Biochemist: The target is a universal stress protein from Burkholderiaceae: MLRVLVPVNGSAHALDAVRHAAFMFRDRCVSEVVLLNVQPPLEFGRASAFHSLAALRKLEEASGEAALRDARSILDDAGASYVAQIKVGDVAQTIAQAAAANDCDAIVMGTAGRTAVGALLAGRLTNKLIRMSRVPVTLVK

The starting minibinder is: MKIKVKAIRVEQLDGDDDEAAEEIIDEIIEEFENSDYDILVIDSLNEKNKGKEKSADAFIKKYIESVERRSR

Predicted structure:
């Protein structure tokens, strides 16, 4: 019985990773998917000065749920067993920590595709995550 | 249709192994992105997952079996 963590950020590449996880579930390789959206800390000095903690949490939750919507639809259509989480923090560190906290056997994520333009920033994140992760990282093109 | 999967294990060395592992992993990712492989599984062994090789091997084996089953 395998549990996989799939980070999502609303991009097409993240949804490709979700579709792959749905395939793994349908093929009975995976028994549960953990969807994770990582929100950056709110960096607006004025926003933090004018908003309660509860208001900032609501903004992060709304942004995270919007990022998760299509991923949930893919897994719902596949009949997959999953849970979804929204966390705030450094993206690579938060992903690695969530995989450990949820007892995941692997992380499944999309790449920036085959072009070099977006790959530089995504490659740095992916590299950091692979070095930090306690479990295998599966990259899906 | 056949899905092409590659699996690689990288051992992080003691001392300055963060820099060395970073360079090796960059090269692996670049080769993957420029290849016709569809999927890359990377298991990076570090102090935090030392001794978990059997769990990682079990995942990789099940995963490769799943992909091969679909390709048949």
């Amino acid at each position: 019985m395998l549990r996989v963590l799939v980070p999502v950020n609303g991009s097409a590449h993240a949804l490709d990773a979700v579709r792959h996880a749905a395939f793994m579930f349908r093929d009975r390789c995976v028994s549960e998917v953990v969807l994770l959206n990582v929100q950056p800390p709110l960096e607006f000095g004025r926003a933090s000065a004018f908003h309660s903690l509860a208001a900032l949490r609501k903004l992060e939750e709304a942004s995270g749920e919007a990022a998760l919507r299509d991923a949930r639809s893919i897994l719902d259509d596949a009949g997959a067993s999953y849970v979804a989480q929204i966390k705030v923090g450094d993206v690579a560190q938060t992903i690695a920590q969530a995989a450990a906290a949820n007892d995941c056997d692997a992380i499944v994520m999309g790449t920036a595709g085959r072009t070099a333009v977006g790959a530089l920033l995504a490659g740095r994140l992916t590299n950091k995550l692979i070095r930090m992760s306690r479990v295998p990282v599966t990259l899906v093109k | 249709m056949k899905i092409k999967v590659k699996a690689i294990r990288v051992e992080q060395l003691d001392g300055d192994d963060d820099e060395a592992a970073e360079e090796i992993i960059d090269e692996i990712i670049e080769e993957f992105e420029n290849s016709d492989y569809d999927i890359l599984v990377i298991d990076s062994l570090n102090e935090k997952n030392k001794g978990k090789e059997k769990s990682a091997d079990a995942f990789i084996k099940k995963y490769i079996e799943s992909v091969e089953r679909r390709s048949r």

Structural biologist: All structures and binding outcomes here are computed predictions, with nothing measured experimentally.

Biochemist: The first trial gives the binder asparagine in place of Gln12, arginine in place of Glu22, lysine in place of Val41 and threonine in place of Ile42. What happens?

Structural biologist: Gln12 and Glu22 touch the target's Arg131, while Val41 and Ile42, on the binder's second strand, pack against its Thr138 and Ile130. The edits are predicted to weaken binding greatly. Asn12 loses contact and Lys41 only grazes the target, though Arg22 and Thr42 hold on. Making this hydrophobic stretch polar may contribute.

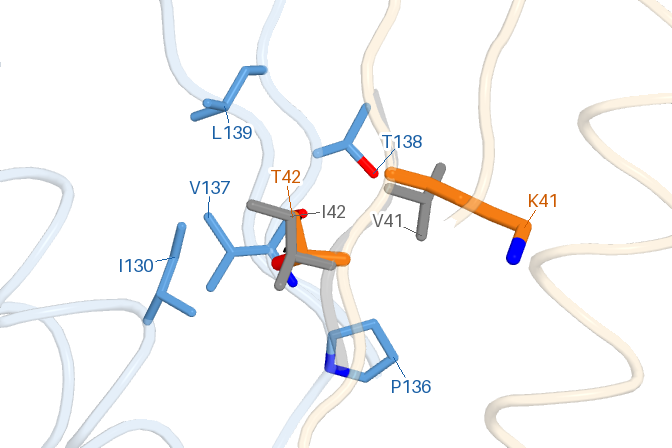
Threonine in place of Ile42 and lysine in place of Val41 near target residues Ile130 and Thr138, with old side chains gray, new ones orange and the target blue. Each close-up shows one of several predicted models, with close polar atoms joined by dashes; the text counts only contacts that most of the models share.

Biochemist: What about asparagine in place of Ile25, glutamine in place of both Tyr37 and Asp38, and valine in place of Ala56?

Structural biologist: Ile25, in the first helix, lies against the target's Asn127, Ile130 and Arg131. Loop residues 37 and 38 bond through their backbones to its Lys141, and Ala56 touches its Pro136. Binding is predicted to weaken. Asn25 reaches only Ile130 while the other edited positions keep their contacts, so I suspect lost hydrophobic packing.

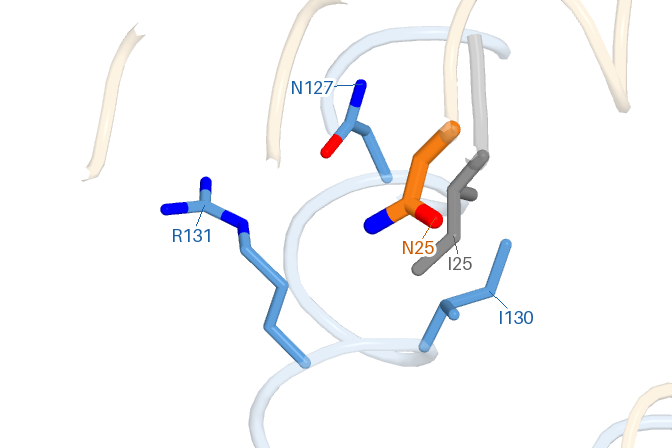
Asparagine in place of Ile25, beside target residues Asn127, Ile130 and Arg131.

Biochemist: And aspartate in place of both Glu33 and Lys52, leucine in place of Asp43, and lysine in place of Arg69?

Structural biologist: In order, the old residues bond to the target's Lys141, brush its Arg134, touch its Pro136 and form a salt bridge with its Asp27. Predicted binding hardly changes. Asp52 pairs with Arg134 and Leu43 adds target Val135. Lys69 lets go of Asp27, but the binder's Arg70 takes over, perhaps compensating.

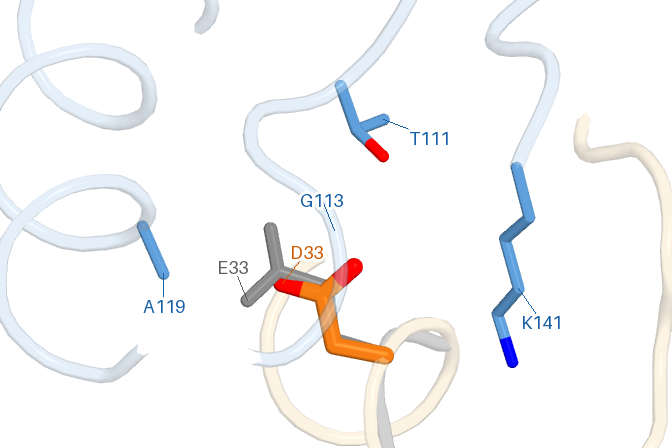
Aspartate in place of Glu33, near target residues Thr111 and Lys141.

Biochemist: Next come tyrosine in place of Asp18, methionine in place of Ala21, lysine in place of Glu22 and asparagine in place of Leu40.

Structural biologist: The first three sit by the target's Arg131; Leu40 meets its Leu139 through both backbone and side chain. This set is predicted to weaken binding. Tyr18 packs on Arg131, but Met21 and Lys22 miss it, and Asn40 keeps only the backbone bond. Uncovering the nonpolar Leu139 could be costly.

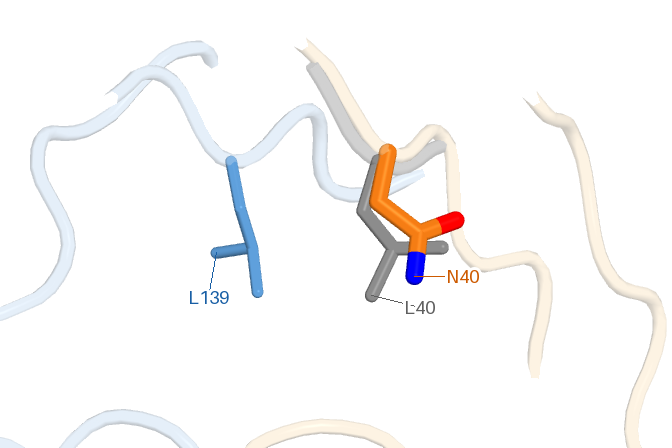
Asparagine in place of Leu40, beside the target's Leu139.

Biochemist: How about methionine in place of Gln12 and arginine in place of Tyr37?

Structural biologist: Gln12 hydrogen-bonds to the backbone of target Arg131, and Tyr37's backbone to target Lys141. The prediction is essentially unchanged binding. Met12 loses its bond, which therefore looks dispensable, while Arg37 keeps one that needs no particular side chain.

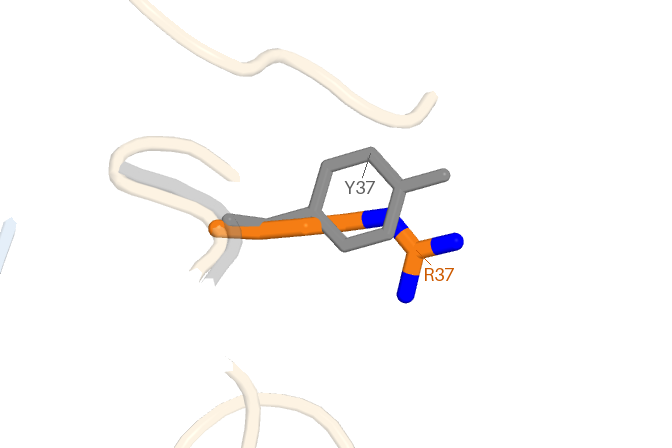
Arginine in place of Tyr37, with no target residue close enough to draw.

Biochemist: Take serine in place of Tyr37, tyrosine in place of Leu40, arginine in place of Phe59 and asparagine in place of Tyr63.

Structural biologist: Tyr37 and Leu40 meet the target's Lys141 and Leu139. In the second helix, Phe59 covers its Leu2, Met24, Ala106 and Pro136, and Tyr63 lies against its His20 and Met24. Together the edits are predicted to weaken binding. Arg59 gains a salt bridge to target Asp105 but abandons most of that hydrophobic patch, probably a poor trade. Tyr40 stops packing on Leu139, and Asn63 bonds only to target Thr138.

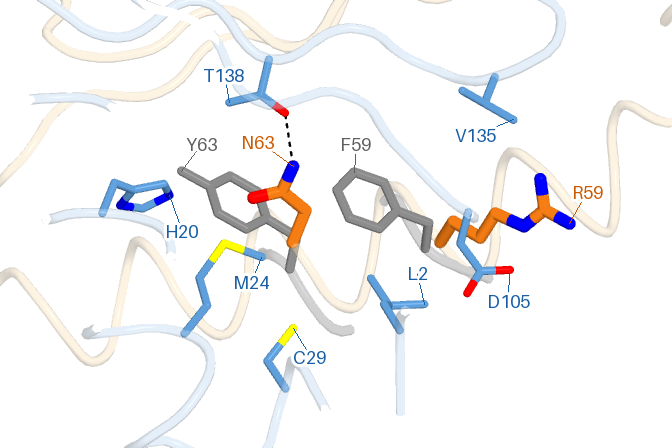
Arginine in place of Phe59 and asparagine in place of Tyr63, near target residues Leu2, Met24, Asp105 and Thr138.

Biochemist: What comes of leucine in place of Ile29 and phenylalanine in place of Ile39?

Structural biologist: Ile29 rests on the target's Thr126, Asn127 and Ile130, and Ile39 on its His20. The pair is predicted to strengthen binding and becomes the running best. Leu29 keeps the same partners, while Phe39 also reaches target Val140. The larger ring may fill space better, though neither edit is tested alone.

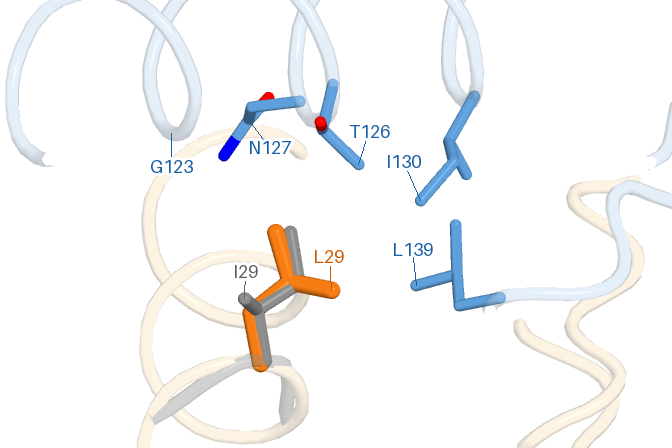
Leucine in place of Ile29, against target residues Thr126, Asn127 and Ile130.

Biochemist: On that design, what about histidine in place of Asp43, arginine in place of Ser55 and tyrosine in place of Phe59?

Structural biologist: Asp43 touches the target's Pro136, Ser55 has no stable partner, and Phe59 occupies the hydrophobic patch. Binding is predicted to strengthen, so all three edits carry forward. His43 adds the target's Val135 and a bond to its Arg134 backbone. Arg55 forms salt bridges with its Asp103 and Asp105, and Tyr59 bonds to its Thr138. These likely help by adding polar partners while keeping a ring on the patch.

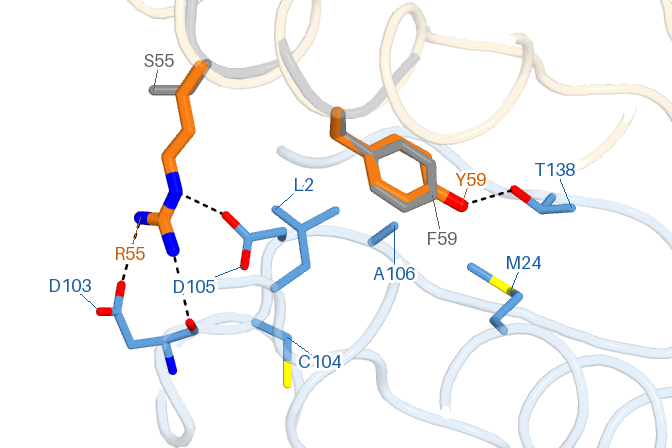
Tyrosine in place of Phe59 and arginine in place of Ser55, near target residues Asp103, Asp105 and Thr138.

Biochemist: And leucine in place of Phe32 with glutamine in place of Arg69?

Structural biologist: Phe32 packs against the target's Leu139 and Lys141, and Arg69 pairs with its Asp27. These edits are predicted to weaken binding. Leu32 retains its partners, but Gln69 has none. Either the missing salt bridge or a looser fit without the ring could be responsible.

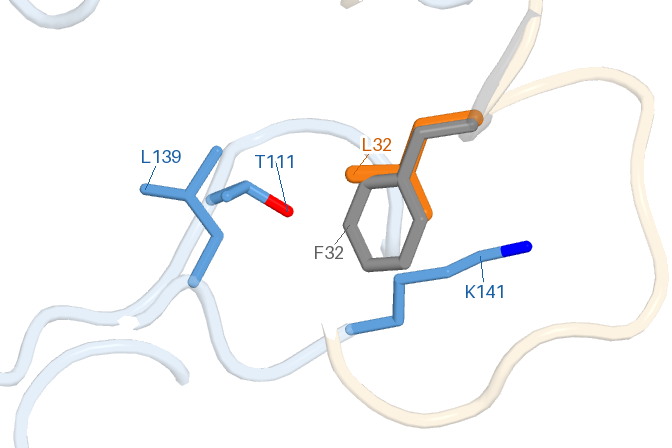
Leucine in place of Phe32, near target residues Leu139 and Lys141.

Biochemist: Then tyrosine in place of Phe39 and threonine in place of Tyr63?

Structural biologist: Phe39 touches the target's His20 and Val140; Tyr63 bonds to His20 and packs on its Met24 and Thr138. Binding is predicted to stay about level. Tyr39 preserves the ring's contacts, while Thr63 scarcely reaches the target. Tyr63 may matter less than its contacts suggest.

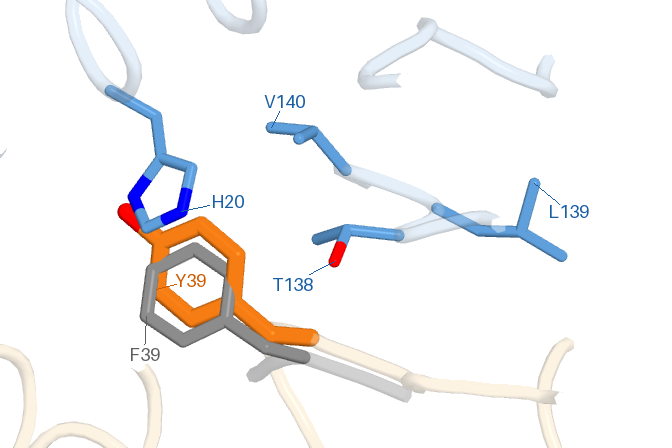
Tyrosine in place of Phe39, beside target residues His20 and Val140.

Biochemist: Consider lysine in place of Ile25, glutamate in place of Asp26, histidine in place of Lys48 and glutamine in place of Arg70.

Structural biologist: Ile25 packs on the target helix, where Asp26 bonds to Asn127. Lys48 and Arg70 touch the target's Arg134 and Phe23. The set is predicted to weaken binding sharply. Lys25 loses target Arg131, Glu26 loses the hydrogen bond, and His48 only skims Arg134; Gln70 stays on Phe23. A positive charge near Arg131 and an overlong acid may both hurt.

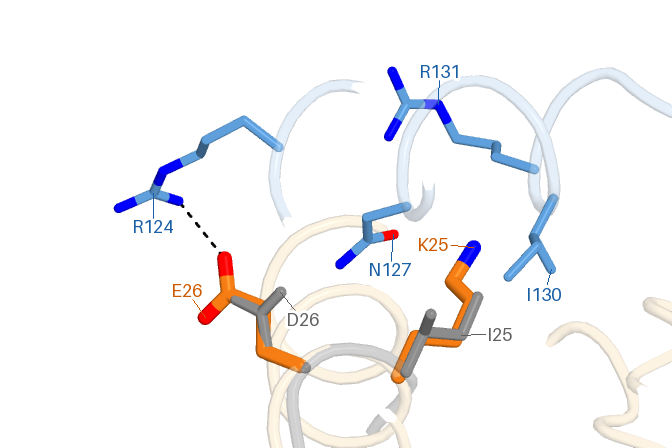
Lysine in place of Ile25 and glutamate in place of Asp26, near target residues Asn127 and Arg131.

Biochemist: What of lysine in place of Tyr37, aspartate in place of Asn46 and phenylalanine in place of Lys62?

Structural biologist: Tyr37 bonds to the target's Lys141, Asn46 to its Arg131 backbone, and Lys62 lies on its Leu2 and Cys29. A large weakening of binding is predicted. The binder shifts position, with Asp46 and Phe62 out of contact and Lys37 nearly so. That movement obscures which edit is responsible.

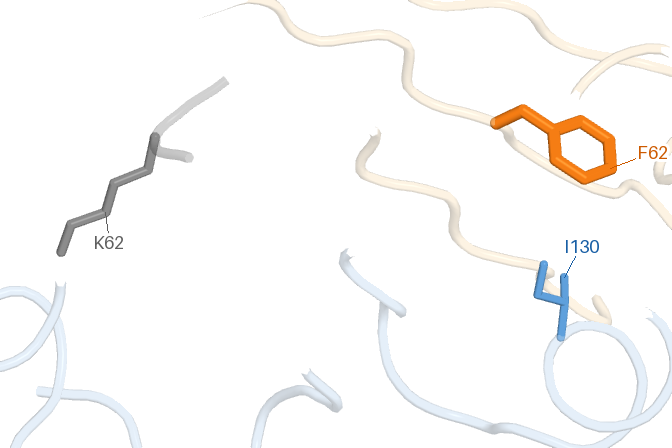
Phenylalanine in place of Lys62, with the old binder overlaid on the new pose and target Ile130 drawn.

Biochemist: Suppose we have tyrosine in place of Phe32 and leucine in place of Ile42.

Structural biologist: Phe32 lies on the target's Leu139 and Lys141, and Ile42 on its Ile130. Predicted binding is much the same. Tyr32 adds target Thr111 and hydrogen bonds to the target backbone, while Leu42 keeps its contacts. Both sites seem to tolerate similar side chains.

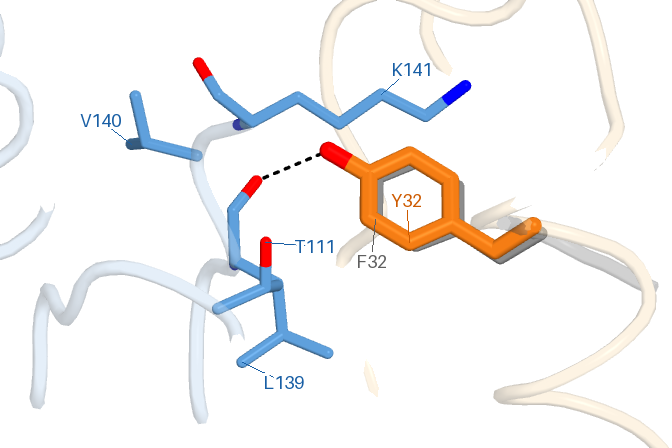
Tyrosine in place of Phe32, among target residues Thr111, Leu139 and Lys141.

Biochemist: And tyrosine in place of Glu33 with arginine in place of His43?

Structural biologist: Glu33 now bonds to the target's Thr111, and His43 contacts its Arg134, Val135 and Pro136. The pair is predicted to weaken binding. Tyr33 packs on Thr111 without bonding, and Arg43 keeps only Pro136. The lost contacts, or a positive charge near Arg134, may explain it.

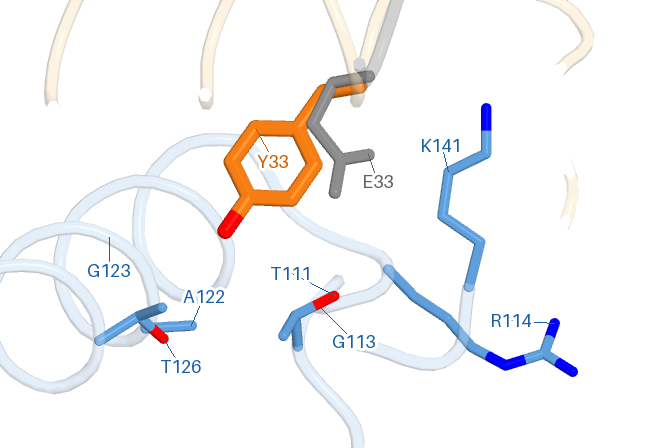
Tyrosine in place of Glu33, near target residues Thr111 and Gly113.

Biochemist: How do tyrosine in place of Ile25 and glutamate in place of Leu40 fare?

Structural biologist: Ile25 spans the target's Asn127, Ile130 and Arg131, and Leu40 covers its Leu139. Weaker binding is predicted. Tyr25 loses Asn127, and Glu40 retains just the backbone bond. Every replacement tried at either position sheds packing, suggesting that both suit aliphatic side chains.

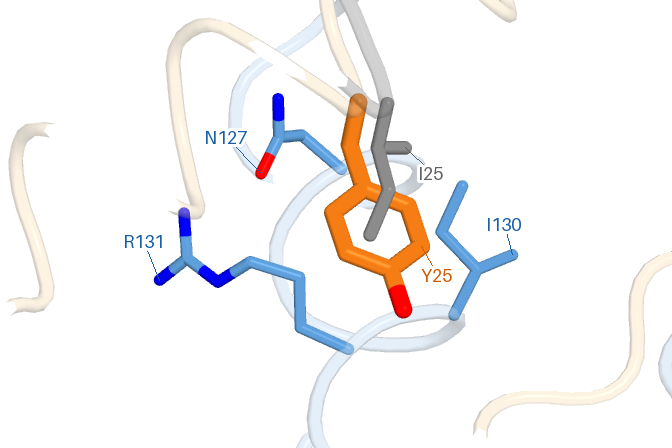
Tyrosine in place of Ile25, beside target residues Asn127, Ile130 and Arg131.

Biochemist: What about threonine in place of Glu22 and serine in place of His43?

Structural biologist: Glu22 lies against the target's Arg131, and His43 along its Arg134 to Pro136. They are predicted to weaken binding. Thr22 hydrogen-bonds to Arg131 but lacks a complementary charge, and Ser43, like arginine, touches only Pro136. Either loss could matter.

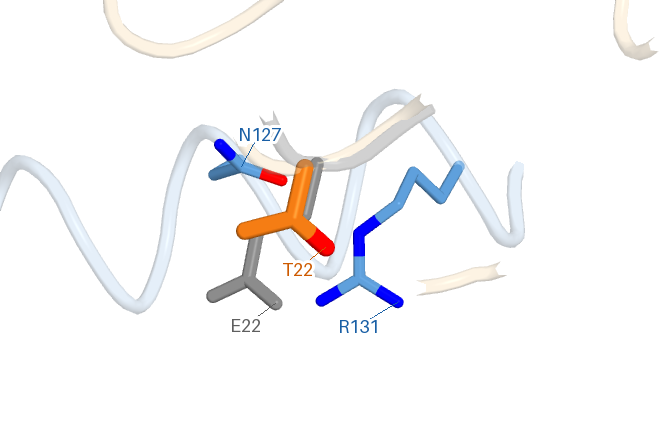
Threonine in place of Glu22, near target residues Asn127 and Arg131.

Biochemist: Now isoleucine in place of Phe32, arginine in place of Tyr37, glutamine in place of Arg55 and threonine in place of Ala56.

Structural biologist: Phe32 and Tyr37 meet the target's Lys141, Arg55 pairs with its Asp103 and Asp105, and Ala56 touches its Pro136. Binding is predicted to weaken substantially. Arg37 and Thr56 keep their contacts, but Ile32 stops packing on the target and Gln55 forfeits the salt bridges. Those losses are the likeliest causes.

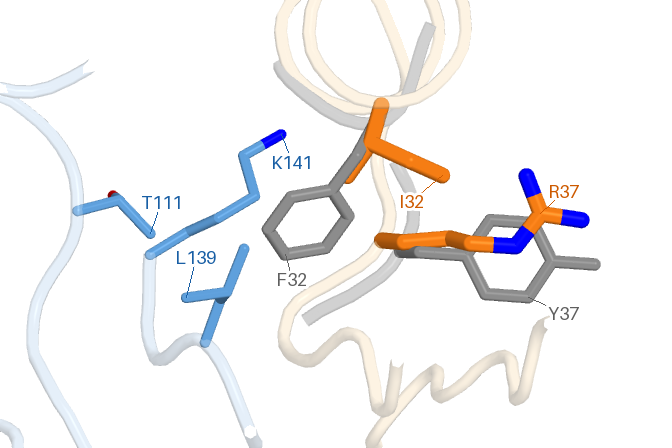
Isoleucine in place of Phe32 and arginine in place of Tyr37, near target residues Leu139 and Lys141.

Biochemist: And valine in place of Ala21, histidine in place of Ser44, glutamate in place of Lys48 and asparagine in place of Ser71?

Structural biologist: The first three touch the target's Arg131, Ile130 and Arg134 respectively; Ser71 has no steady partner. This set is predicted to strengthen binding and becomes the running best. His44 packs on Ile130 and Arg131 and bonds to the latter's backbone, while the binder's Glu22 replaces its Asp18 as Arg131's salt-bridge partner. Val21 only brushes the target, and Glu48 and Asn71 make no lasting contact, so His44 is the plausible, though unisolated, contributor.

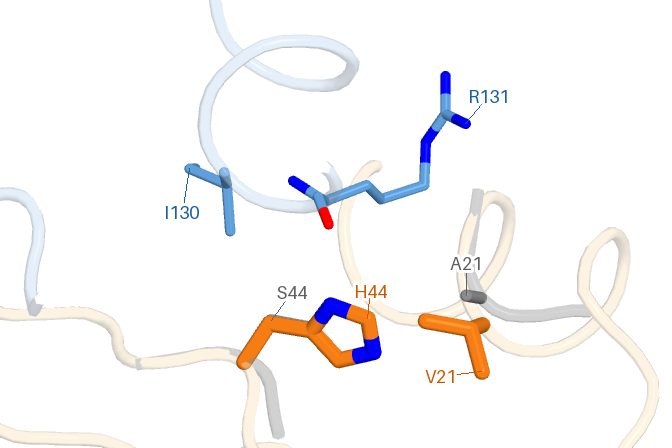
Histidine in place of Ser44 and valine in place of Ala21, near target residues Ile130 and Arg131.

Biochemist: Which design is best overall?

Structural biologist: That one, with a confidently modelled interface and far stronger predicted binding than the start: MKIKVKAIRVEQLDGDDDEAVEEIIDEILEEFENSDYDFLVIHHLNEENKGKEKRADAYIKKYIESVERRNR

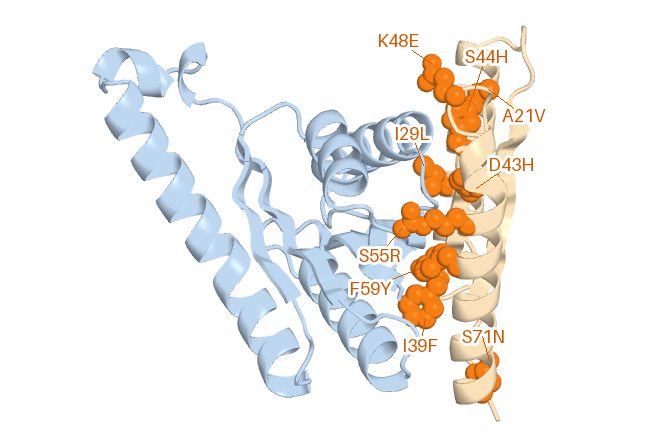
The final complex, with the target pale blue, the binder pale orange and side chains that differ from the start as orange spheres.

Biochemist: So what does this target want from a binder?

Structural biologist: The predictions favor a strand that pairs, backbone to backbone, with the target's Val137 to Lys141, flanked by hydrophobic packing. On the binder, that means aliphatic side chains at 25, 29 and 40 to 42, and aromatic rings at 32, 39 and 59. Around this core they favor histidines at 43 and 44, Arg55 facing the target's Asp103 and Asp105, Glu22 facing its Arg131, and Asp26 facing its Asn127. Binder positions 12, 48 and 63 look more forgiving.

They disfavor polar or bulky replacements at binder positions 25 and 40, losing the ring at 32 or 59, and new positive charges near the target's Arg131 and Arg134. Because every trial combines edits, each of these preferences remains an inference.